Binder design against a Halobacteriales acyl-CoA thioesterase

The target is an acyl-CoA thioesterase from Halobacteriales, possibly a single domain of it.

Target sequence: MPVGRNSAVSFEYTTTVEVRYTDIDTYGHVNNATYATYFEEARIDYLHDVVNCGEALLSGSESGTGMVIANLEVDYIQPVQISDSVAVAVRVPRLGEKSFPFEYEVRTEDGVAATGETTVVTYDRDTESSRPIPEDWRDAITKFEGL

Starting minibinder sequence: MSELLRKYERVIREARRALFDPDVSDEELEEVAAELAEIIKEYSKEFVEQIRESADDDSEINVEKLELISIILTQLYTYAYLILEKLRRRREQQ

The two are predicted to dock like this:
């Protein structure tokens, strides 16, 4: 048994994000702001495909329910090469009352380049207050993620 | 939806775009930072007003509104820091 066995993280959703030459410095490092972009694109794809929320959940949407990102964490593991095929795996490991985390893995041909986490809080645009996660969102995520 | 919430959602979108754009100008970064500072000021005033109202014995406490404003302010502080850090790095590389 190797020492320091990593926990297996099961991701049922992946999407592809293009890495541009300007995303990467000469040592293959991608900064937090660029990783935030990758996570945002993947999160939008997840919400579209899994939750069927459409544009209603995107920042700047005119729908009655909004989302705000309460934090962002990124852990760098290894460099990203410009010619790599980049996949972003996304999952929701648990649901709170008004919030839930997204977890991410940025994957290349060389393995996992970075991991991350964002926390989403749902709010009502009409009352301008936090609100419980809509039940249809909760149901869809629960079903997809097996929670 | 209030004018303040609409302004917040617009400015956050602009801040994200500026962070993602490698060709963004220093002037645009400075303008976005100024807009973030303005909204921080406005939401800070709203937060203080909510606190003062909750201290009044006959006022209604809206915990859900306080929660949202707190989270919005946290996000705004984070984006303001990232924008200013991007500016700092560019000036050191010149």

All structures and binding effects described here are inferred by computation rather than observed.

Step 1. With the starting design as the baseline, is the binder edit Leu68Ala better, worse or a tie? Result: far worse in predicted binding. Leu68, on the binder's third helix, rests against Tyr123, Glu128 and Ser129 in the target's strands. With alanine there, no reliable bound arrangement emerges. A lone methyl group probably cannot fill the space that leucine occupies, so the baseline keeps Leu68.

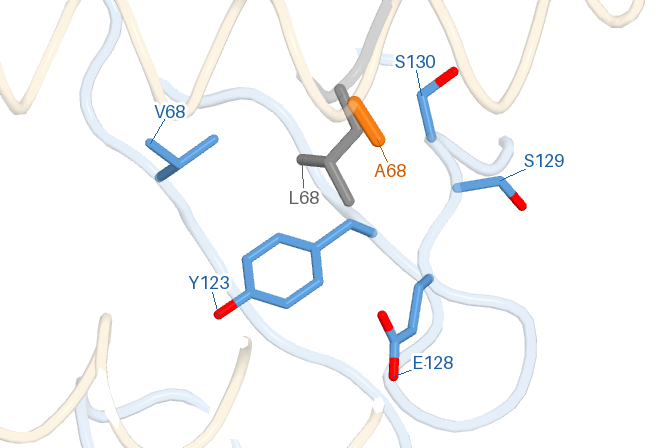
Leu68Ala is overlaid on the baseline pose near target Tyr123, Glu128 and Ser129, with the old side chain in gray, the new in orange and target residues in blue. The close-ups each come from a single predicted structure, whose polar contacts are dashed; the text counts only contacts that most of the models share.

Step 2. Would Thr74Phe help or hurt the interaction with the target? Result: neither, really, according to the prediction. Thr74, on the third helix, only grazes target Ala70, whereas phenylalanine lies against both Ala70 and Asn71. There seems to be room for a ring, but covering more surface brings no clear benefit. Threonine stays.

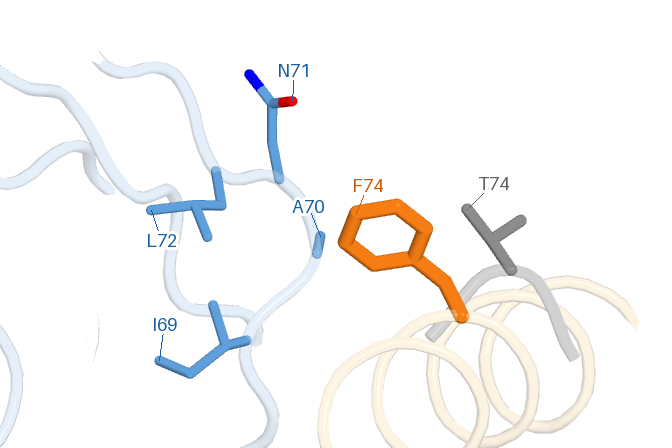
Thr74Phe is shown beside target Ile69, Ala70, Asn71 and Leu72.

Step 3. Do Glu64Tyr and Leu68Asp together leave the target bound more firmly than the baseline does? Result: no, far less firmly, as modelled. Glu64, also on the third helix, forms a salt bridge with target Lys98 and backbone hydrogen bonds with Ser130. The variant cannot be placed on the target with confidence. Tyrosine lacks the charge for that bridge, while aspartate puts a short, charged group where leucine meets Tyr123, close to the target's acidic Glu128. Either could be responsible, and both are dropped.

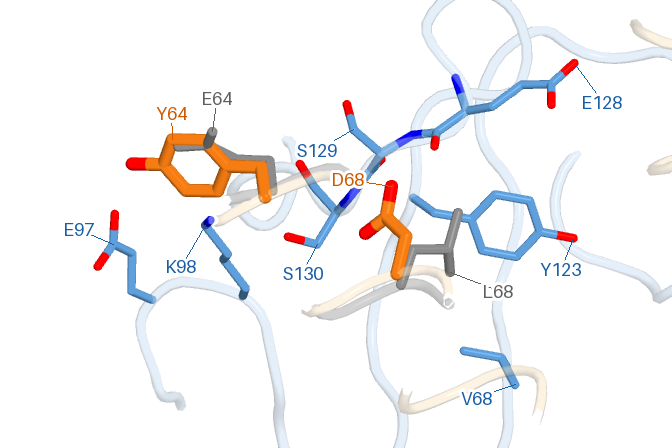
Glu64Tyr and Leu68Asp are overlaid on the baseline pose near target Lys98, Tyr123, Glu128 and Ser130.

Step 4. What is the call on Leu68Phe: keep, cut or indifferent? Result: indifferent; predicted binding is flat. Phenylalanine meets the same target residues as leucine, which suggests that this site needs nonpolar bulk more than one exact shape. Elsewhere, binder Phe20 and Leu82 gain contacts, while Glu67 loses its bonds to target Lys98 and Ser130, and Glu64 loses a backbone bond to Ser130. These shifts may cancel out, and leucine remains.

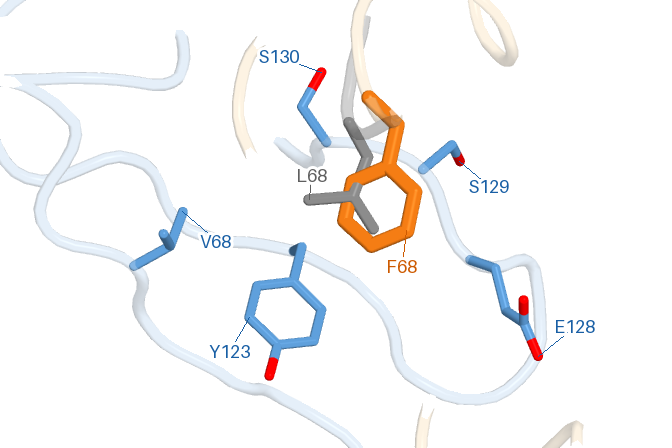
Leu68Phe is shown with target Val68, Tyr123, Glu128, Ser129 and Ser130.

Step 5. Should the variant carrying Glu64Arg and Glu67Ser be considered a downgrade from the baseline? Result: yes, a large predicted downgrade. In the baseline, both glutamates pair with target Lys98 from neighboring turns of the third helix, and Glu67 also hydrogen-bonds to Ser130. The variant yields no dependable model of the complex. Removing both acids and placing a positive charge near the lysine is a plausible cause, though the two effects cannot be separated. Neither edit is kept.

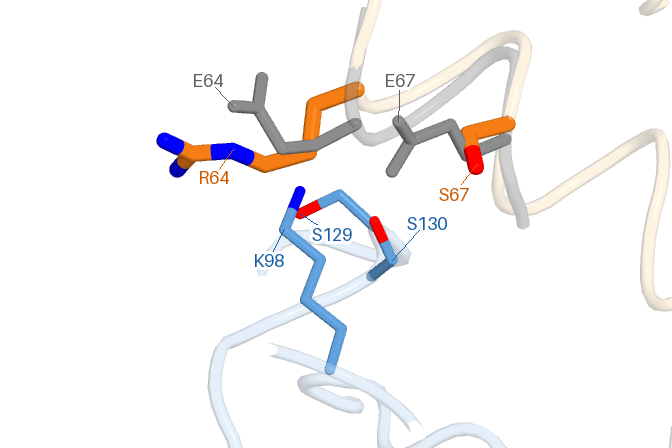
Glu64Arg and Glu67Ser are overlaid on the baseline pose near target Lys98, Ser129 and Ser130.

Step 6. Would you expect Glu64Asp to help this binder engage the target? Result: yes, it is predicted to help. Aspartate retains the salt bridge to target Lys98 and the backbone-to-backbone bond with Ser130, although it gives up glutamate's packing against Ser129 and Ser130 and another hydrogen bond to the latter. Binder Phe20 also comes into contact with target Glu40. The shorter acid may hold its charge beside the lysine with less flexibility, but the contacts alone do not explain the gain. Asp64 enters the baseline.

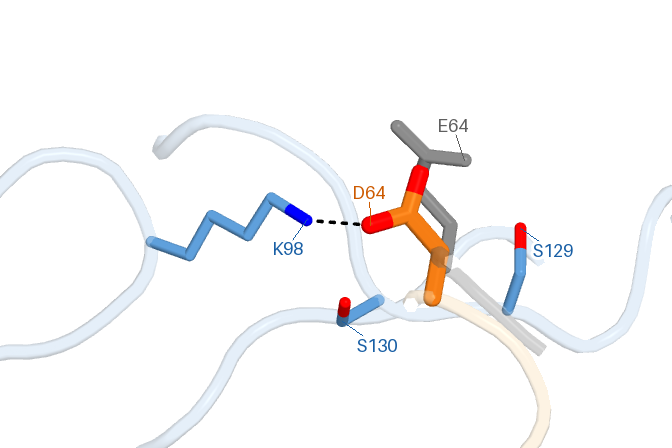
Glu64Asp is shown with target Lys98, Ser129 and Ser130.

Step 7. Does Phe20Leu rate as better, worse or a tie? Result: a computed tie. Phe20, on the binder's first helix, lies across Thr37, Glu40 and Glu41 of a target helix, while leucine reaches only Thr37. The ring's extra contact with those charged residues appears to be worth little. The baseline is unchanged.

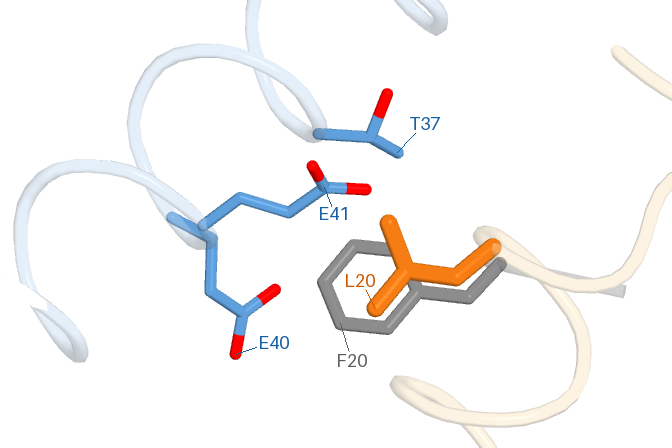
Phe20Leu is shown against target Thr37, Glu40 and Glu41.

Step 8. Is Arg13Tyr likely to help or hurt the interaction? Result: neither, in the model. Arg13, on the first helix, just brushes target Gly60, and tyrosine instead leans on the adjacent loop residue Ser59. Trading a positive charge for an aromatic ring seems to matter little at such a light point of contact. Arginine stays.

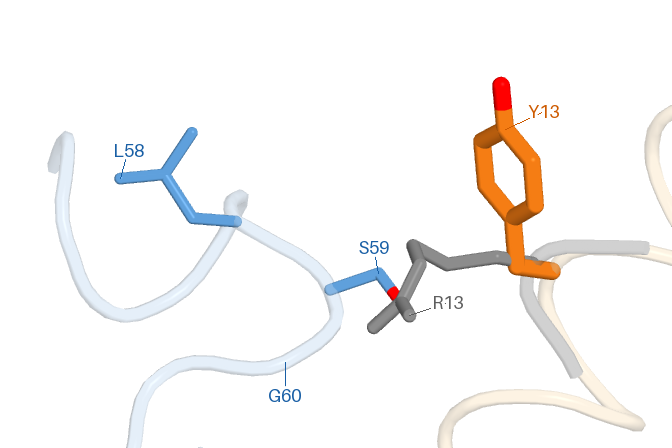
Arg13Tyr is shown near target Leu58, Ser59 and Gly60.

Step 9. Does Gln75Glu give a firmer hold on the target than the baseline has? Result: yes, the predicted hold is firmer. Gln75, on the third helix, sits against target Val68. Glutamate preserves that contact, adds packing against Ile69 and hydrogen-bonds to the Ile69 backbone. A carboxylate is a good acceptor for an exposed backbone NH on a strand, which probably explains the gain, even though binder Phe20 slips away from target Glu40. Glu75 is carried forward.

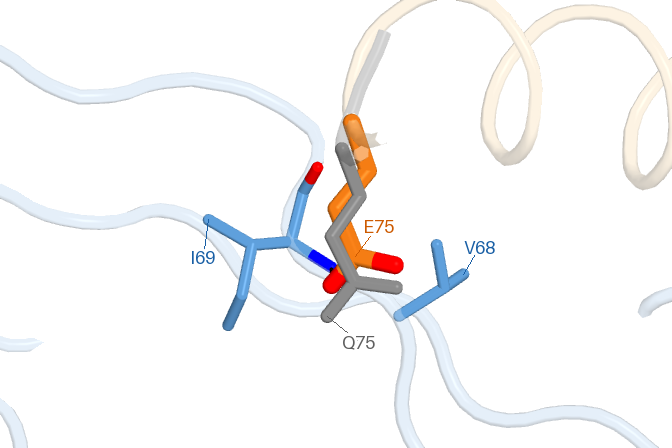
Gln75Glu is shown beside target Val68 and Ile69.

Step 10. Keep, cut or indifferent: what is the call on Arg13Leu with Leu82His? Result: cut; predicted binding worsens. Leu13 loses arginine's faint contact with target Leu58 and Gly60. Farther along the third helix, Leu82 meets Asn32 and Ala33 of a target helix, but the more polar histidine meets only Ala33. Binder Glu75 also loses both its packing and its hydrogen bond at Ile69. That indirect loss may matter, but it cannot be assigned to either edit, and both are discarded.

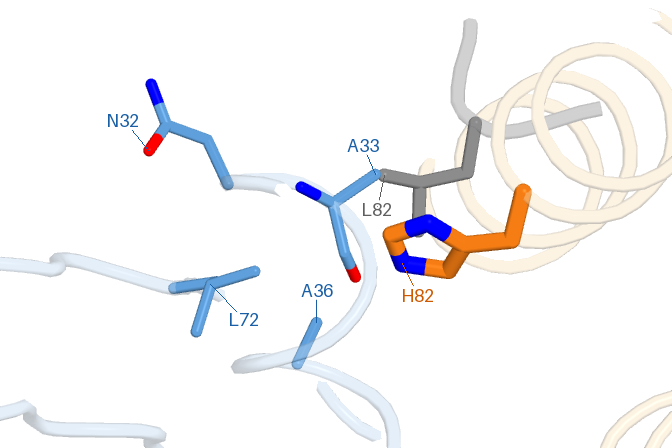
Leu82His is shown with target Asn32, Ala33, Ala36 and Leu72.

Step 11. Does Glu9Asp count as a downgrade from the baseline? Result: yes, a predicted downgrade. From the first helix, Glu9 hydrogen-bonds to target Tyr123 and both packs against and pairs with Arg125. Aspartate retains only the salt bridge, and a new contact between binder Leu82 and target Leu72 does not compensate. The same shortening that is favored at position 64 seems to leave this acid unable to reach both partners. Glu9 stays.

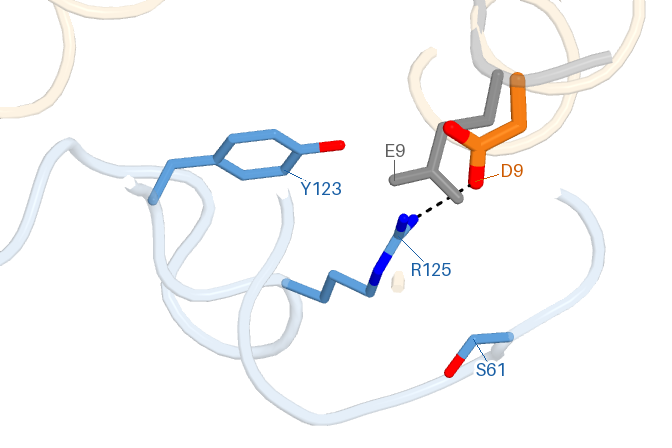
Glu9Asp is shown near target Ser61, Tyr123 and Arg125.

Step 12. Would you expect Phe20Leu combined with Ile71Ala to help the binder engage the target? Result: yes, the model says it should. Leu20 touches target Thr37 and Glu41, where phenylalanine in this baseline touches Arg20 and Glu41. On the third helix, Ala71 keeps isoleucine's contacts with target Val68 and Val121 but releases Ala70, which binder Thr74 now packs against. A smaller side chain may let the helix settle closer to the strands. The tie for Phe20Leu alone in step 7 points toward Ile71Ala as the source of the gain, although that comparison uses an earlier baseline. Both edits join the baseline.

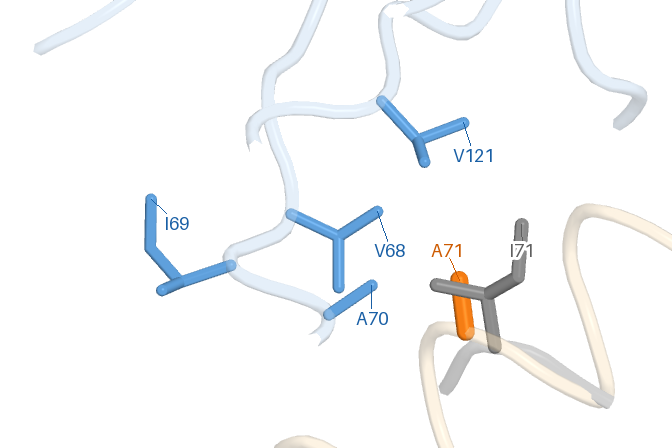
Ile71Ala is shown against target Val68, Ile69, Ala70 and Val121.

Step 13. Is the variant with Tyr8Ile and Arg16Tyr better, worse or a tie? Result: worse, by prediction. Both positions lie on the first helix. Tyr8 lightly touches target Met67, Val68 and Tyr123, whereas isoleucine makes no lasting contact. Tyr16 still rests on target Glu40 but cannot form arginine's salt bridge with it. Binder Leu5 also loses contact with target Arg125, while Met1 gains one with Glu62. The broken charge pair is a reasonable suspect, but neither edit is tested alone. The baseline keeps Tyr8 and Arg16.

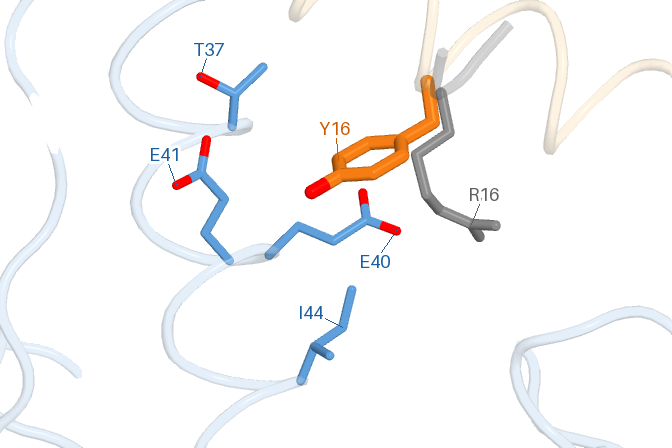
Arg16Tyr is shown with target Thr37, Glu40, Glu41 and Ile44.

Step 14. Would Tyr81Phe help or hurt the interaction with the target? Result: neither, as far as the prediction shows. Tyr81, on the third helix, skims target Asn32, and without its hydroxyl the ring has no consistent contact. So marginal a touch apparently contributes little, and tyrosine remains.

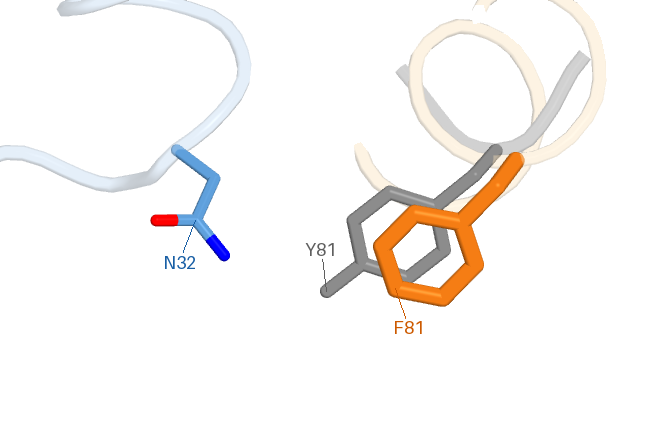
Tyr81Phe is shown near target Asn32.

Step 15. Does Leu20Asn leave the target bound more firmly than the baseline does? Result: no, about as firmly, as computed. Asparagine keeps leucine's contact with target Thr37 and loses the one with Glu41, while binder Glu67 gains packing against Ser130. Along with step 7, this suggests that position 20 faces a forgiving, fairly polar surface. Leucine stays.

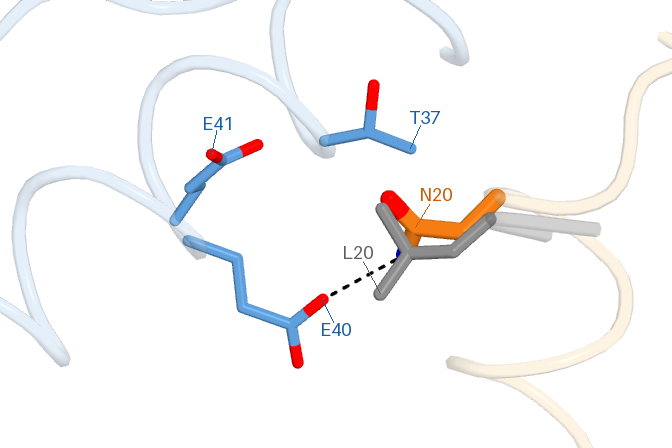
Leu20Asn is shown against target Thr37, Glu40 and Glu41.

The best design overall is the baseline from step 12, carrying Phe20Leu, Glu64Asp, Ile71Ala and Gln75Glu. It is predicted to bind far better than the starting design, and its interface is modelled with confidence.

Final minibinder sequence: MSELLRKYERVIREARRALLDPDVSDEELEEVAAELAEIIKEYSKEFVEQIRESADDDSEINVDKLELISAILTELYTYAYLILEKLRRRREQQ

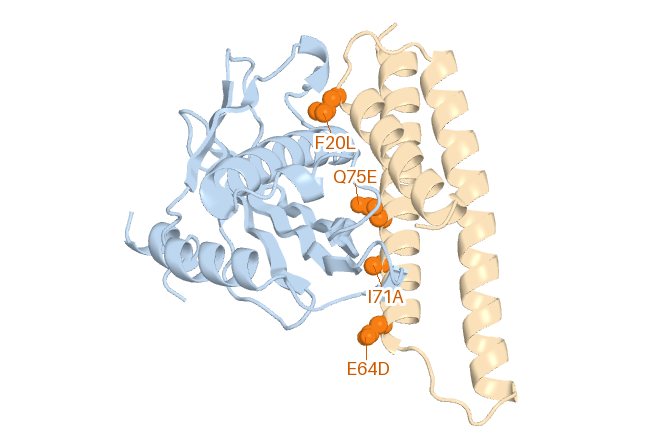
The final complex is shown with the target in pale blue, the binder in pale orange and the side chains that differ from the start as orange spheres.

What does this target want from a binder? On the third helix, the predictions favor a bulky nonpolar side chain, leucine or phenylalanine, at position 68 against target Tyr123. They favor acids facing target Lys98, with aspartate preferred at 64 and glutamate retained at 67. Glutamate at 75 suits the backbone of target Ile69, and a small residue at 71 probably suits Val68 and Val121. On the first helix, they favor glutamate at 9, long enough to reach both Tyr123 and Arg125.

The predictions argue against shrinking Leu68 to alanine or shortening Glu9. On the less direct evidence of paired edits, they also discourage an acid at 68, removing the acids near target Lys98, and giving up binder Arg16 opposite target Glu40 or binder Leu82 opposite target Asn32 and Ala33. Binder positions 13, 20, 74 and 81 tolerate the single edits tried, and extra aromatic contact at 13, 20 or 74 brings no predicted gain.